# A minibinder for a Rothia DUF805 protein, swap by swap

Our target was a DUF805 domain-containing protein from Rothia: MTDPRTPGPVPAGPLEATRRMFAQTFDYSGRASRSEFWWPTLIFGAAAVACDLAARHYDKVKHPEAYTRPSKLMTIYPLVDSPQPGEEETPEQKAARKKHLKRAELTALAASAPLMLAVSAPSMSLWVRRMHDINLSGHWLWLNAVPVLGGVGTLAACVLPSNPKGARFDR

We began with this 64-residue minibinder: SFFDHVYLYKIYPFLYYYIDDEYDELIEKAKKAGDKEKEENYERERQEALDELFIIIMILMALL

Folding the sequences together gives this model.
Amino acid sequence: MTDPRTPGPVPAGPLEATRRMFAQTFDYSGRASRSEFWWPTLIFGAAAVACDLAARHYDKVKHPEAYTRPSKLMTIYPLVDSPQPGEEETPEQKAARKKHLKRAELTALAASAPLMLAVSAPSMSLWVRRMHDINLSGHWLWLNAVPVLGGVGTLAACVLPSNPKGARFDR
Amino acid sequence: SFFDHVYLYKIYPFLYYYIDDEYDELIEKAKKAGDKEKEENYERERQEALDELFIIIMILMALL
Repeated sequence: MTDPRTPGPVPAGPLEATRRMFAQTFDYSGRASRSEFWWPTLIFGAAAVACDLAARHYDKVKHPEAYTRPSKLMTIYPLVDSPQPGEEETPEQKAARKKHLKRAELTALAASAPLMLAVSAPSMSLWVRRMHDINLSGHWLWLNAVPVLGGVGTLAACVLPSNPKGARFDR
Repeated sequence: SFFDHVYLYKIYPFLYYYIDDEYDELIEKAKKAGDKEKEENYERERQEALDELFIIIMILMALL
């Protein structure tokens, strides 16, 4: 049960970090190394971006009438047509554009939903274990609840080394 | 978690504008019909729905 080591948790490669994340989904004690945290963050972050892009390209294929304006960005990240500067829209044209915008966003949200549901609980426990390792356990609620601070906290969790005081969270 | 918060950050504006747009259509129809009572009711309902959305999102941000 107890970890005899004082310096910190064992580092992990991408496969092992992913395995630990899901195996320890409900484990809010102990510590996670920075490699154990940042590999899943990178992998599932990249997967989330891929889902969003795939959904937007799918919407472009299914509804090409909404994606008629050429641009280099349009090739990478499809955007529903918007009025050019100085271009007037009738109420009917505006309503149609809003319909296409809502559909495109819903498609992207729906495509990402299975991934986000799958990683929600595992990532929360991993976050807590990572905060233990850098000795910030009293702050994980605040860092999680405040949007901008959540991003800063994620960056810190990716790079900060183990804090010897985090050993108090070993089981 | 960070992933949950990013996803909620994408969901909130979508739902906000979805609700706002639906009520704009209802209000426009009530204005064309000259029905000021419906117009005022829809304005109140829109604000109530947007307030409820904000509260739900804030609760989810705190929990997830």

The site was largely helical. The binder's first helix ran from the target's Ser123 and Asn144, across hydrophobic Met116 and Leu109, to positively charged Lys102 and Lys98. All structures and binding effects here were computed, not measured. Each trial edited the best design so far, which I'll call the template, and was compared with it.

## Trial 1: Ser1 to Asn

Following this swap, the predicted complex was less stable. Serine had hydrogen-bonded to the target's Ser123 and rested against Met124. With asparagine, the binder could not be placed reliably, so I can only suggest that the spot suited a small side chain. Ser1 stayed.

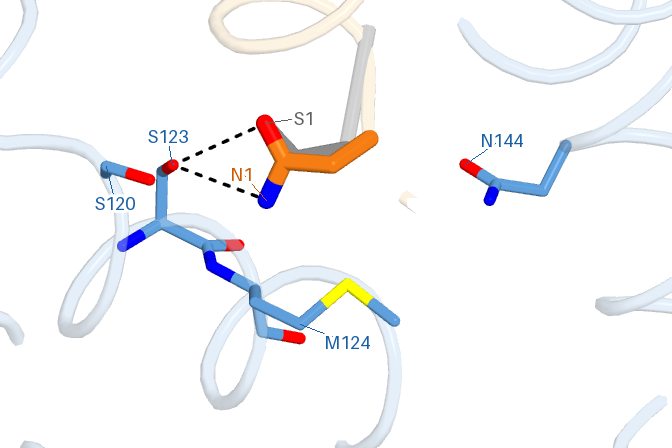
Ser1 to Asn, with the old side chain in gray, the new one in orange, and target Ser120, Ser123, Met124 and Asn144 in blue. The close-ups each come from a single predicted structure, whose polar contacts are dashed; some don't hold up in repeat predictions, and the text doesn't count them.

## Trial 2: Phe2 to Ser

In this mutant, predicted binding was diminished, and the binder's position became uncertain. The ring had only grazed the target around Gly150 and Thr154, so its contacts did not explain the loss. Phe2 remained.

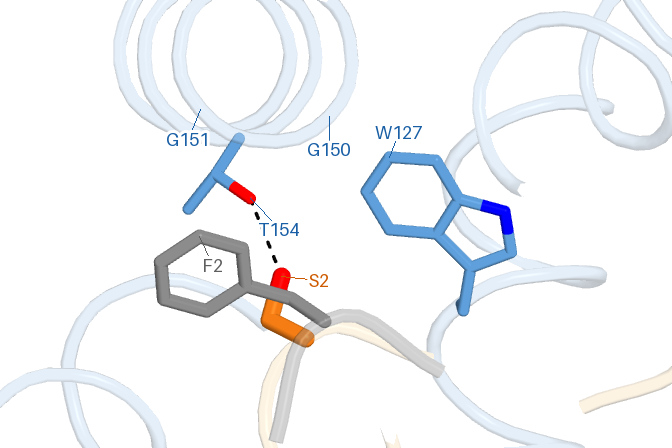
Phe2 to Ser, with target Trp127, Gly150, Gly151 and Thr154.

## Trial 3: Ser1 to Glu

What this swap did, basically, was reduce modelled binding. No dependable arrangement emerged to show what replaced serine's hydrogen bond to target Ser123. Since neutral asparagine had also lost, size seemed a likelier cause than charge alone. The template kept serine.

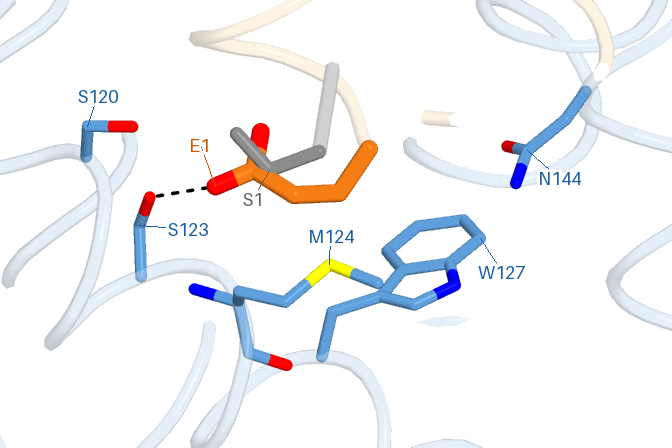
Ser1 to Glu, with target Ser123, Met124, Trp127 and Asn144.

## Trial 4: His5 to Gln

After this swap, the computed complex was less stable. Histidine had lain against target Asn144 and Ala145, hydrogen-bonding to the Asn144 backbone. Flexible glutamine may have been a poor substitute for the ring, but its model was too uncertain to tell. His5 stayed.

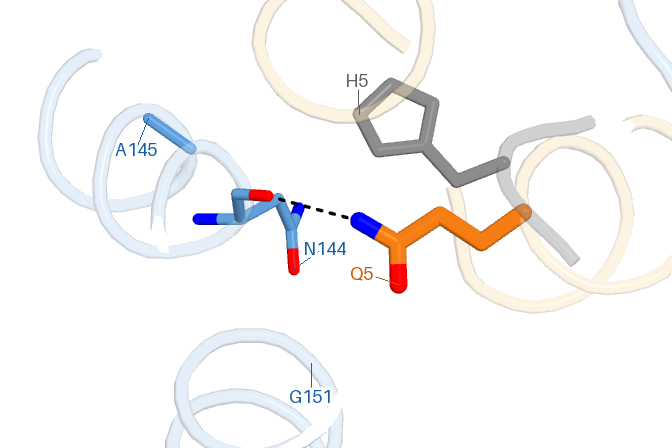
His5 to Gln, with target Asn144, Ala145 and Gly151.

## Trial 5: Lys10 to Tyr

With tyrosine here, predicted binding was weakened. Lysine had touched target Leu109 and formed a salt bridge with Asp52, despite the positive Arg56 nearby. The mutant gave no trustworthy structure, but tyrosine could not have supplied that charge, a plausible reason for the loss. Lys10 remained.

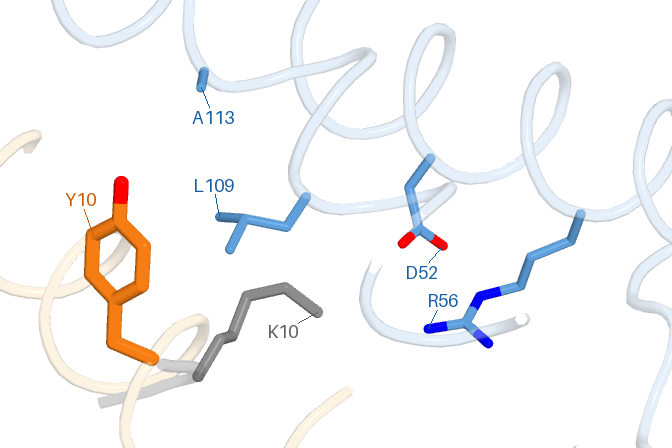
Lys10 to Tyr, with target Asp52, Arg56, Leu109 and Ala113.

## Trial 6: Met61 to Tyr

The effect of this swap was to lower expected binding. Methionine, on the binder's second helix, had leaned on target Pro147. A rigid ring perhaps fitted less easily, though the modelling settled on no clear placement. The starting design was still the template.

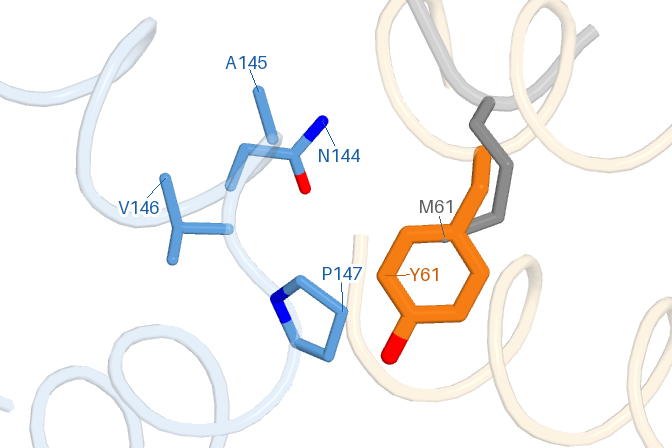
Met61 to Tyr, with target Asn144, Ala145, Val146 and Pro147.

## Trial 7: Pro13 to Lys

Following this swap, the predicted complex was more stable. Proline had made no consistent contact with the target. Lysine reached target Glu105, lying against it and forming a salt bridge, although it also approached the like-charged Arg56.

We might credit the salt bridge, but proline lacks the backbone hydrogen that a helix uses for bonding, so simply removing it may have helped. Lys13 entered the template.

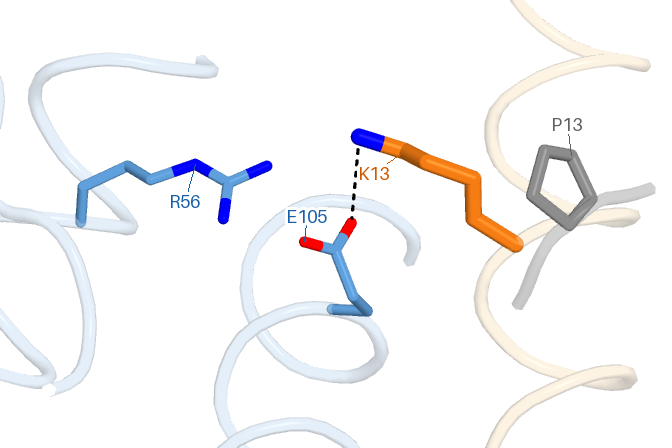
Pro13 to Lys, with target Arg56 and Glu105.

## Trial 8: Asp4 to Glu

In this mutant, modelled binding was diminished. Aspartate had hydrogen-bonded to target Ser120. Glutamate still touched that serine but bonded to target Ser123 instead, and the binder's Ser1 lost its packing there. A new contact between binder Ala62 and target Ala145 did not make up the difference. With the charge unchanged, the extra length was the likely problem. Asp4 stayed.

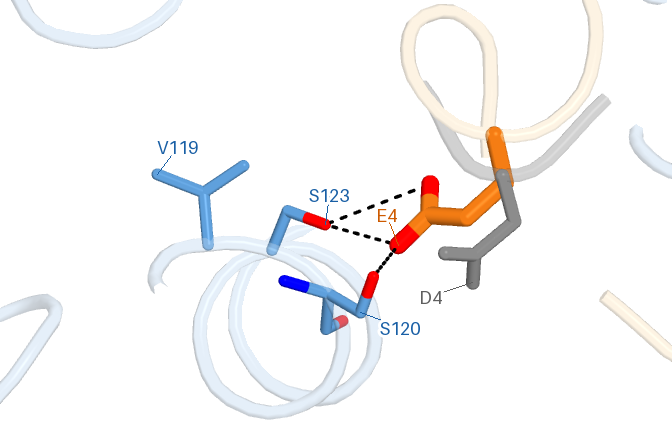
Asp4 to Glu, with target Val119, Ser120 and Ser123.

## Trial 9: Asp21 to Tyr

What this swap did was boost predicted binding by a large margin. In the template, aspartate had formed a salt bridge with target Lys102. Tyrosine gave that up and settled against target Lys98, Lys99 and Lys102. Remember that lysine carries its charge on a long hydrocarbon stem, and those stems probably offered the ring a good surface.

Elsewhere, binder Asp24 gained a salt bridge to target Lys94, while binder Val6 and Phe14 met target Met116 and Glu105, respectively. The binder's His5 and Tyr7 lost hydrogen bonds to the target backbone. Tyr21 was carried forward.

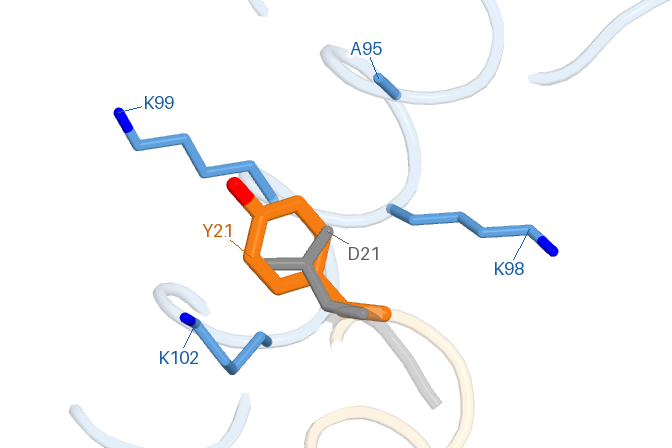
Asp21 to Tyr, with target Ala95, Lys98, Lys99 and Lys102.

## Trial 10: Phe3 to Leu

After this swap, the modelled complex was about equally stable. Phenylalanine had covered a broad target patch including Thr41, Phe44, Val119 and Ser123, of which leucine kept only Phe44 and Ser123. Apparently a smaller hydrophobic side chain sufficed, but without a gain, Phe3 remained.

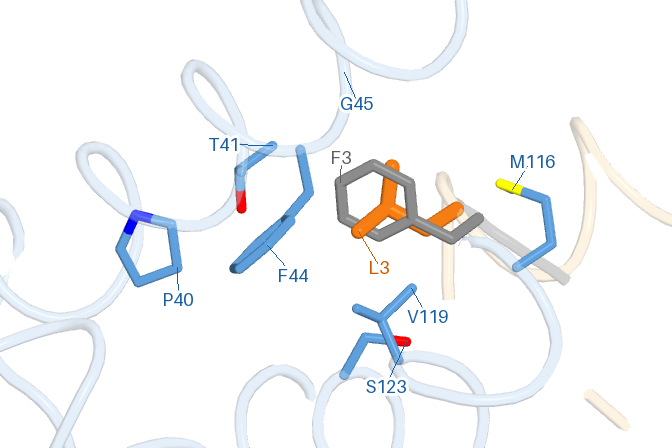
Phe3 to Leu, with target Thr41, Phe44, Gly45, Met116, Val119 and Ser123.

## Trial 11: Asp4 to Asn and Tyr7 to Phe

In this double mutant, predicted binding was enhanced. Asparagine kept the hydrogen bond to target Ser120 and added one to its backbone; unlike a carboxylate, an amide can donate as well as accept. Phenylalanine kept tyrosine's contacts with target Leu109, Ala113 and Met116 and also reached Leu117, a greasy setting with little apparent use for a hydroxyl.

The binder's Ser1 and His5 also regained hydrogen bonds with target Asn144. Because the swaps came together, neither could take the credit alone. Both joined the template.

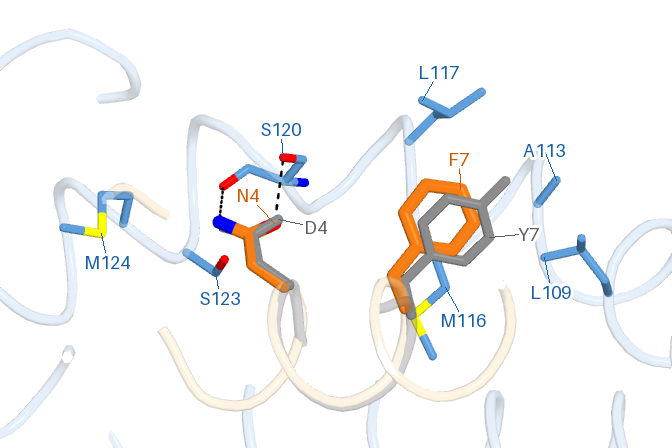
Asp4 to Asn and Tyr7 to Phe, with target Leu109, Ala113, Met116, Leu117 and Ser120.

## Trial 12: Lys10 to Met

What methionine did, basically, was reduce computed binding. It kept lysine's contact with target Ser112 and added Ala108 and Leu109, but lost the salt bridge to Asp52. Other losses included the bridge from binder Glu28 to target Lys94. Taken with the tyrosine result, this suggested that the positive charge mattered more here than added hydrophobic contact. Lys10 stayed.

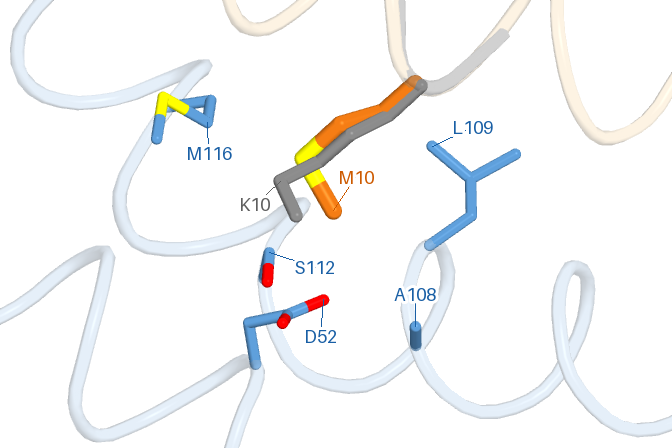
Lys10 to Met, with target Asp52, Ala108, Leu109 and Ser112.

## Trial 13: Phe14 to Tyr

Following this swap, the predicted complex was about as stable as before. Either ring lay against target Lys102, Glu105, Leu106 and Leu109, so the hydroxyl seemed to be tolerated without contributing. The template kept Phe14.

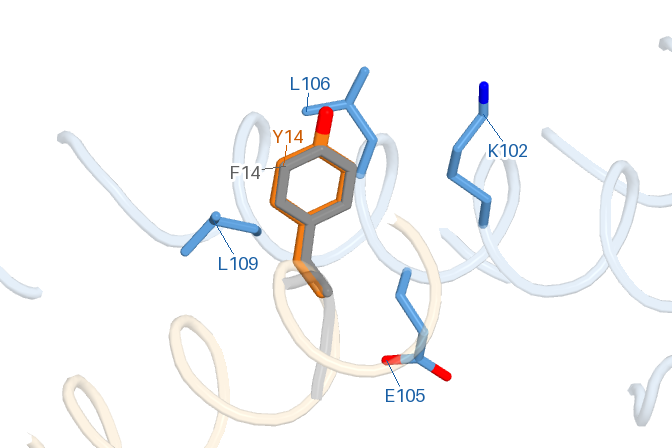
Phe14 to Tyr, with target Lys102, Glu105, Leu106 and Leu109.

## Trial 14: Tyr21 to Phe and Lys32 to Gln

In this double mutant, expected binding was essentially preserved. Phenylalanine met the same target lysines as tyrosine, while binder position 32 made no lasting contact before or after. That pointed to the ring, more than its hydroxyl, as the useful part of Tyr21. Neither swap was kept.

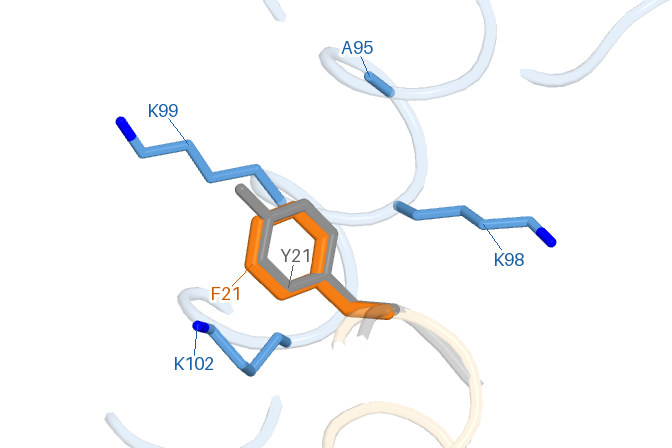
Tyr21 to Phe, with target Ala95, Lys98, Lys99 and Lys102.

## Trial 15: Lys32 to Arg

This swap basically left predicted binding as it was. One positive side chain replaced another, and neither engaged the target consistently, which probably explained the indifference. Lys32 remained.

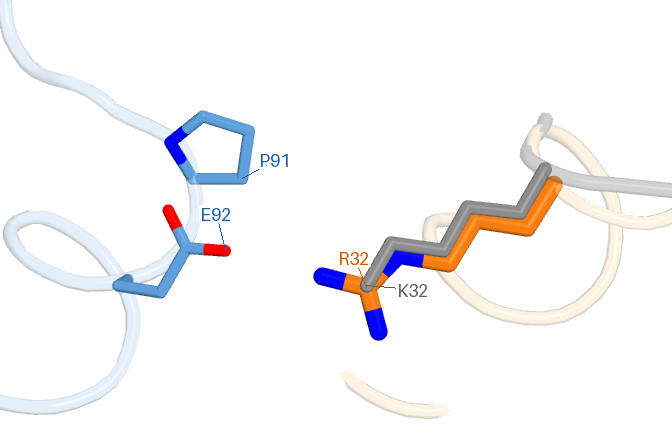
Lys32 to Arg, with target Pro91 and Glu92.

## Trial 16: Lys13 to Ala

After this swap, the computed complex was about equally stable. Alanine still touched target Glu105, but both the salt bridge and the close approach to target Arg56 disappeared, perhaps offsetting each other. Elsewhere, hydrogen bonds to target Asn144 gave way to contacts with Trp127, Pro147 and Leu155. The earlier gain at this position therefore probably owed more to removing proline than to adding charge. Lys13 stayed.

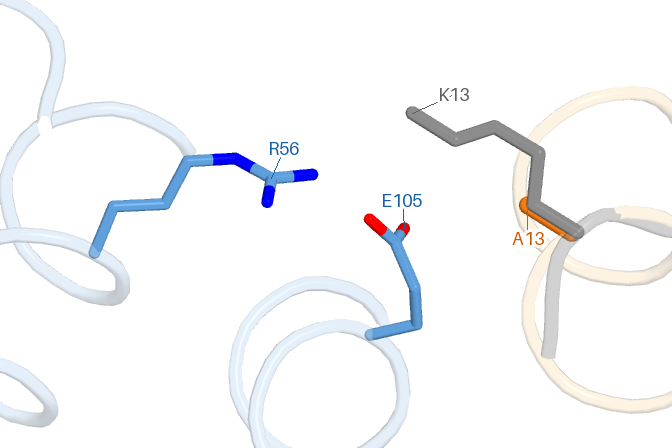
Lys13 to Ala, with target Arg56 and Glu105.

## The final design

The best design overall came from trial 11: SFFNHVFLYKIYKFLYYYIDYEYDELIEKAKKAGDKEKEENYERERQEALDELFIIIMILMALL

It carried Asp4 to Asn, Tyr7 to Phe, Pro13 to Lys and Asp21 to Tyr. Its predicted binding was far better than the starting design's, and its interface was modelled with confidence.

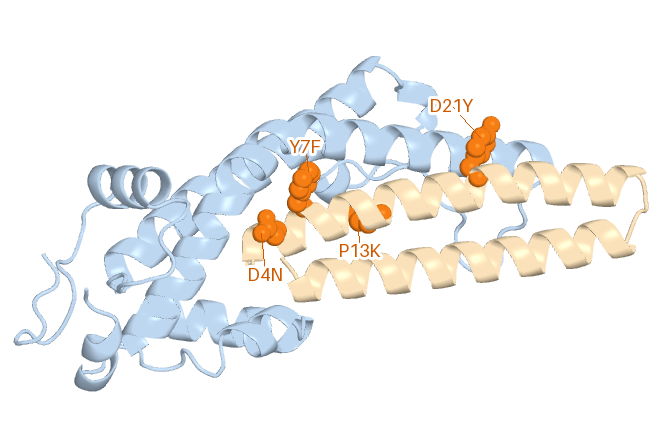
The final complex, with the target in pale blue, the binder in pale orange and the side chains changed from the start as orange spheres.

## What this target wanted

The predictions favored an interface carried mainly by the binder's first helix. At its beginning, they preferred a small serine at position 1 beside target Ser123, and histidine at 5 for the target's Asn144 backbone. Asparagine at 4, bonded to target Ser120, and phenylalanine at 7, on the hydrophobic patch, were favored as a pair. Position 3 accepted phenylalanine or leucine.

Farther along, they favored lysine at 10 opposite target Asp52, and a helix-friendly residue such as lysine or alanine at 13. Phenylalanine and tyrosine served about equally at 14. The largest predicted gain came from an aromatic ring at 21, laid against the target's lysines.

The predictions argued against larger side chains at 1, glutamate at 4, uncharged replacements at 10 and proline at 13, and against serine at 2, glutamine at 5 and tyrosine at 61, where the reasons were less clear. They also warned against assuming that a positive patch needs an acid at every position: at 21, a ring did far better than aspartate.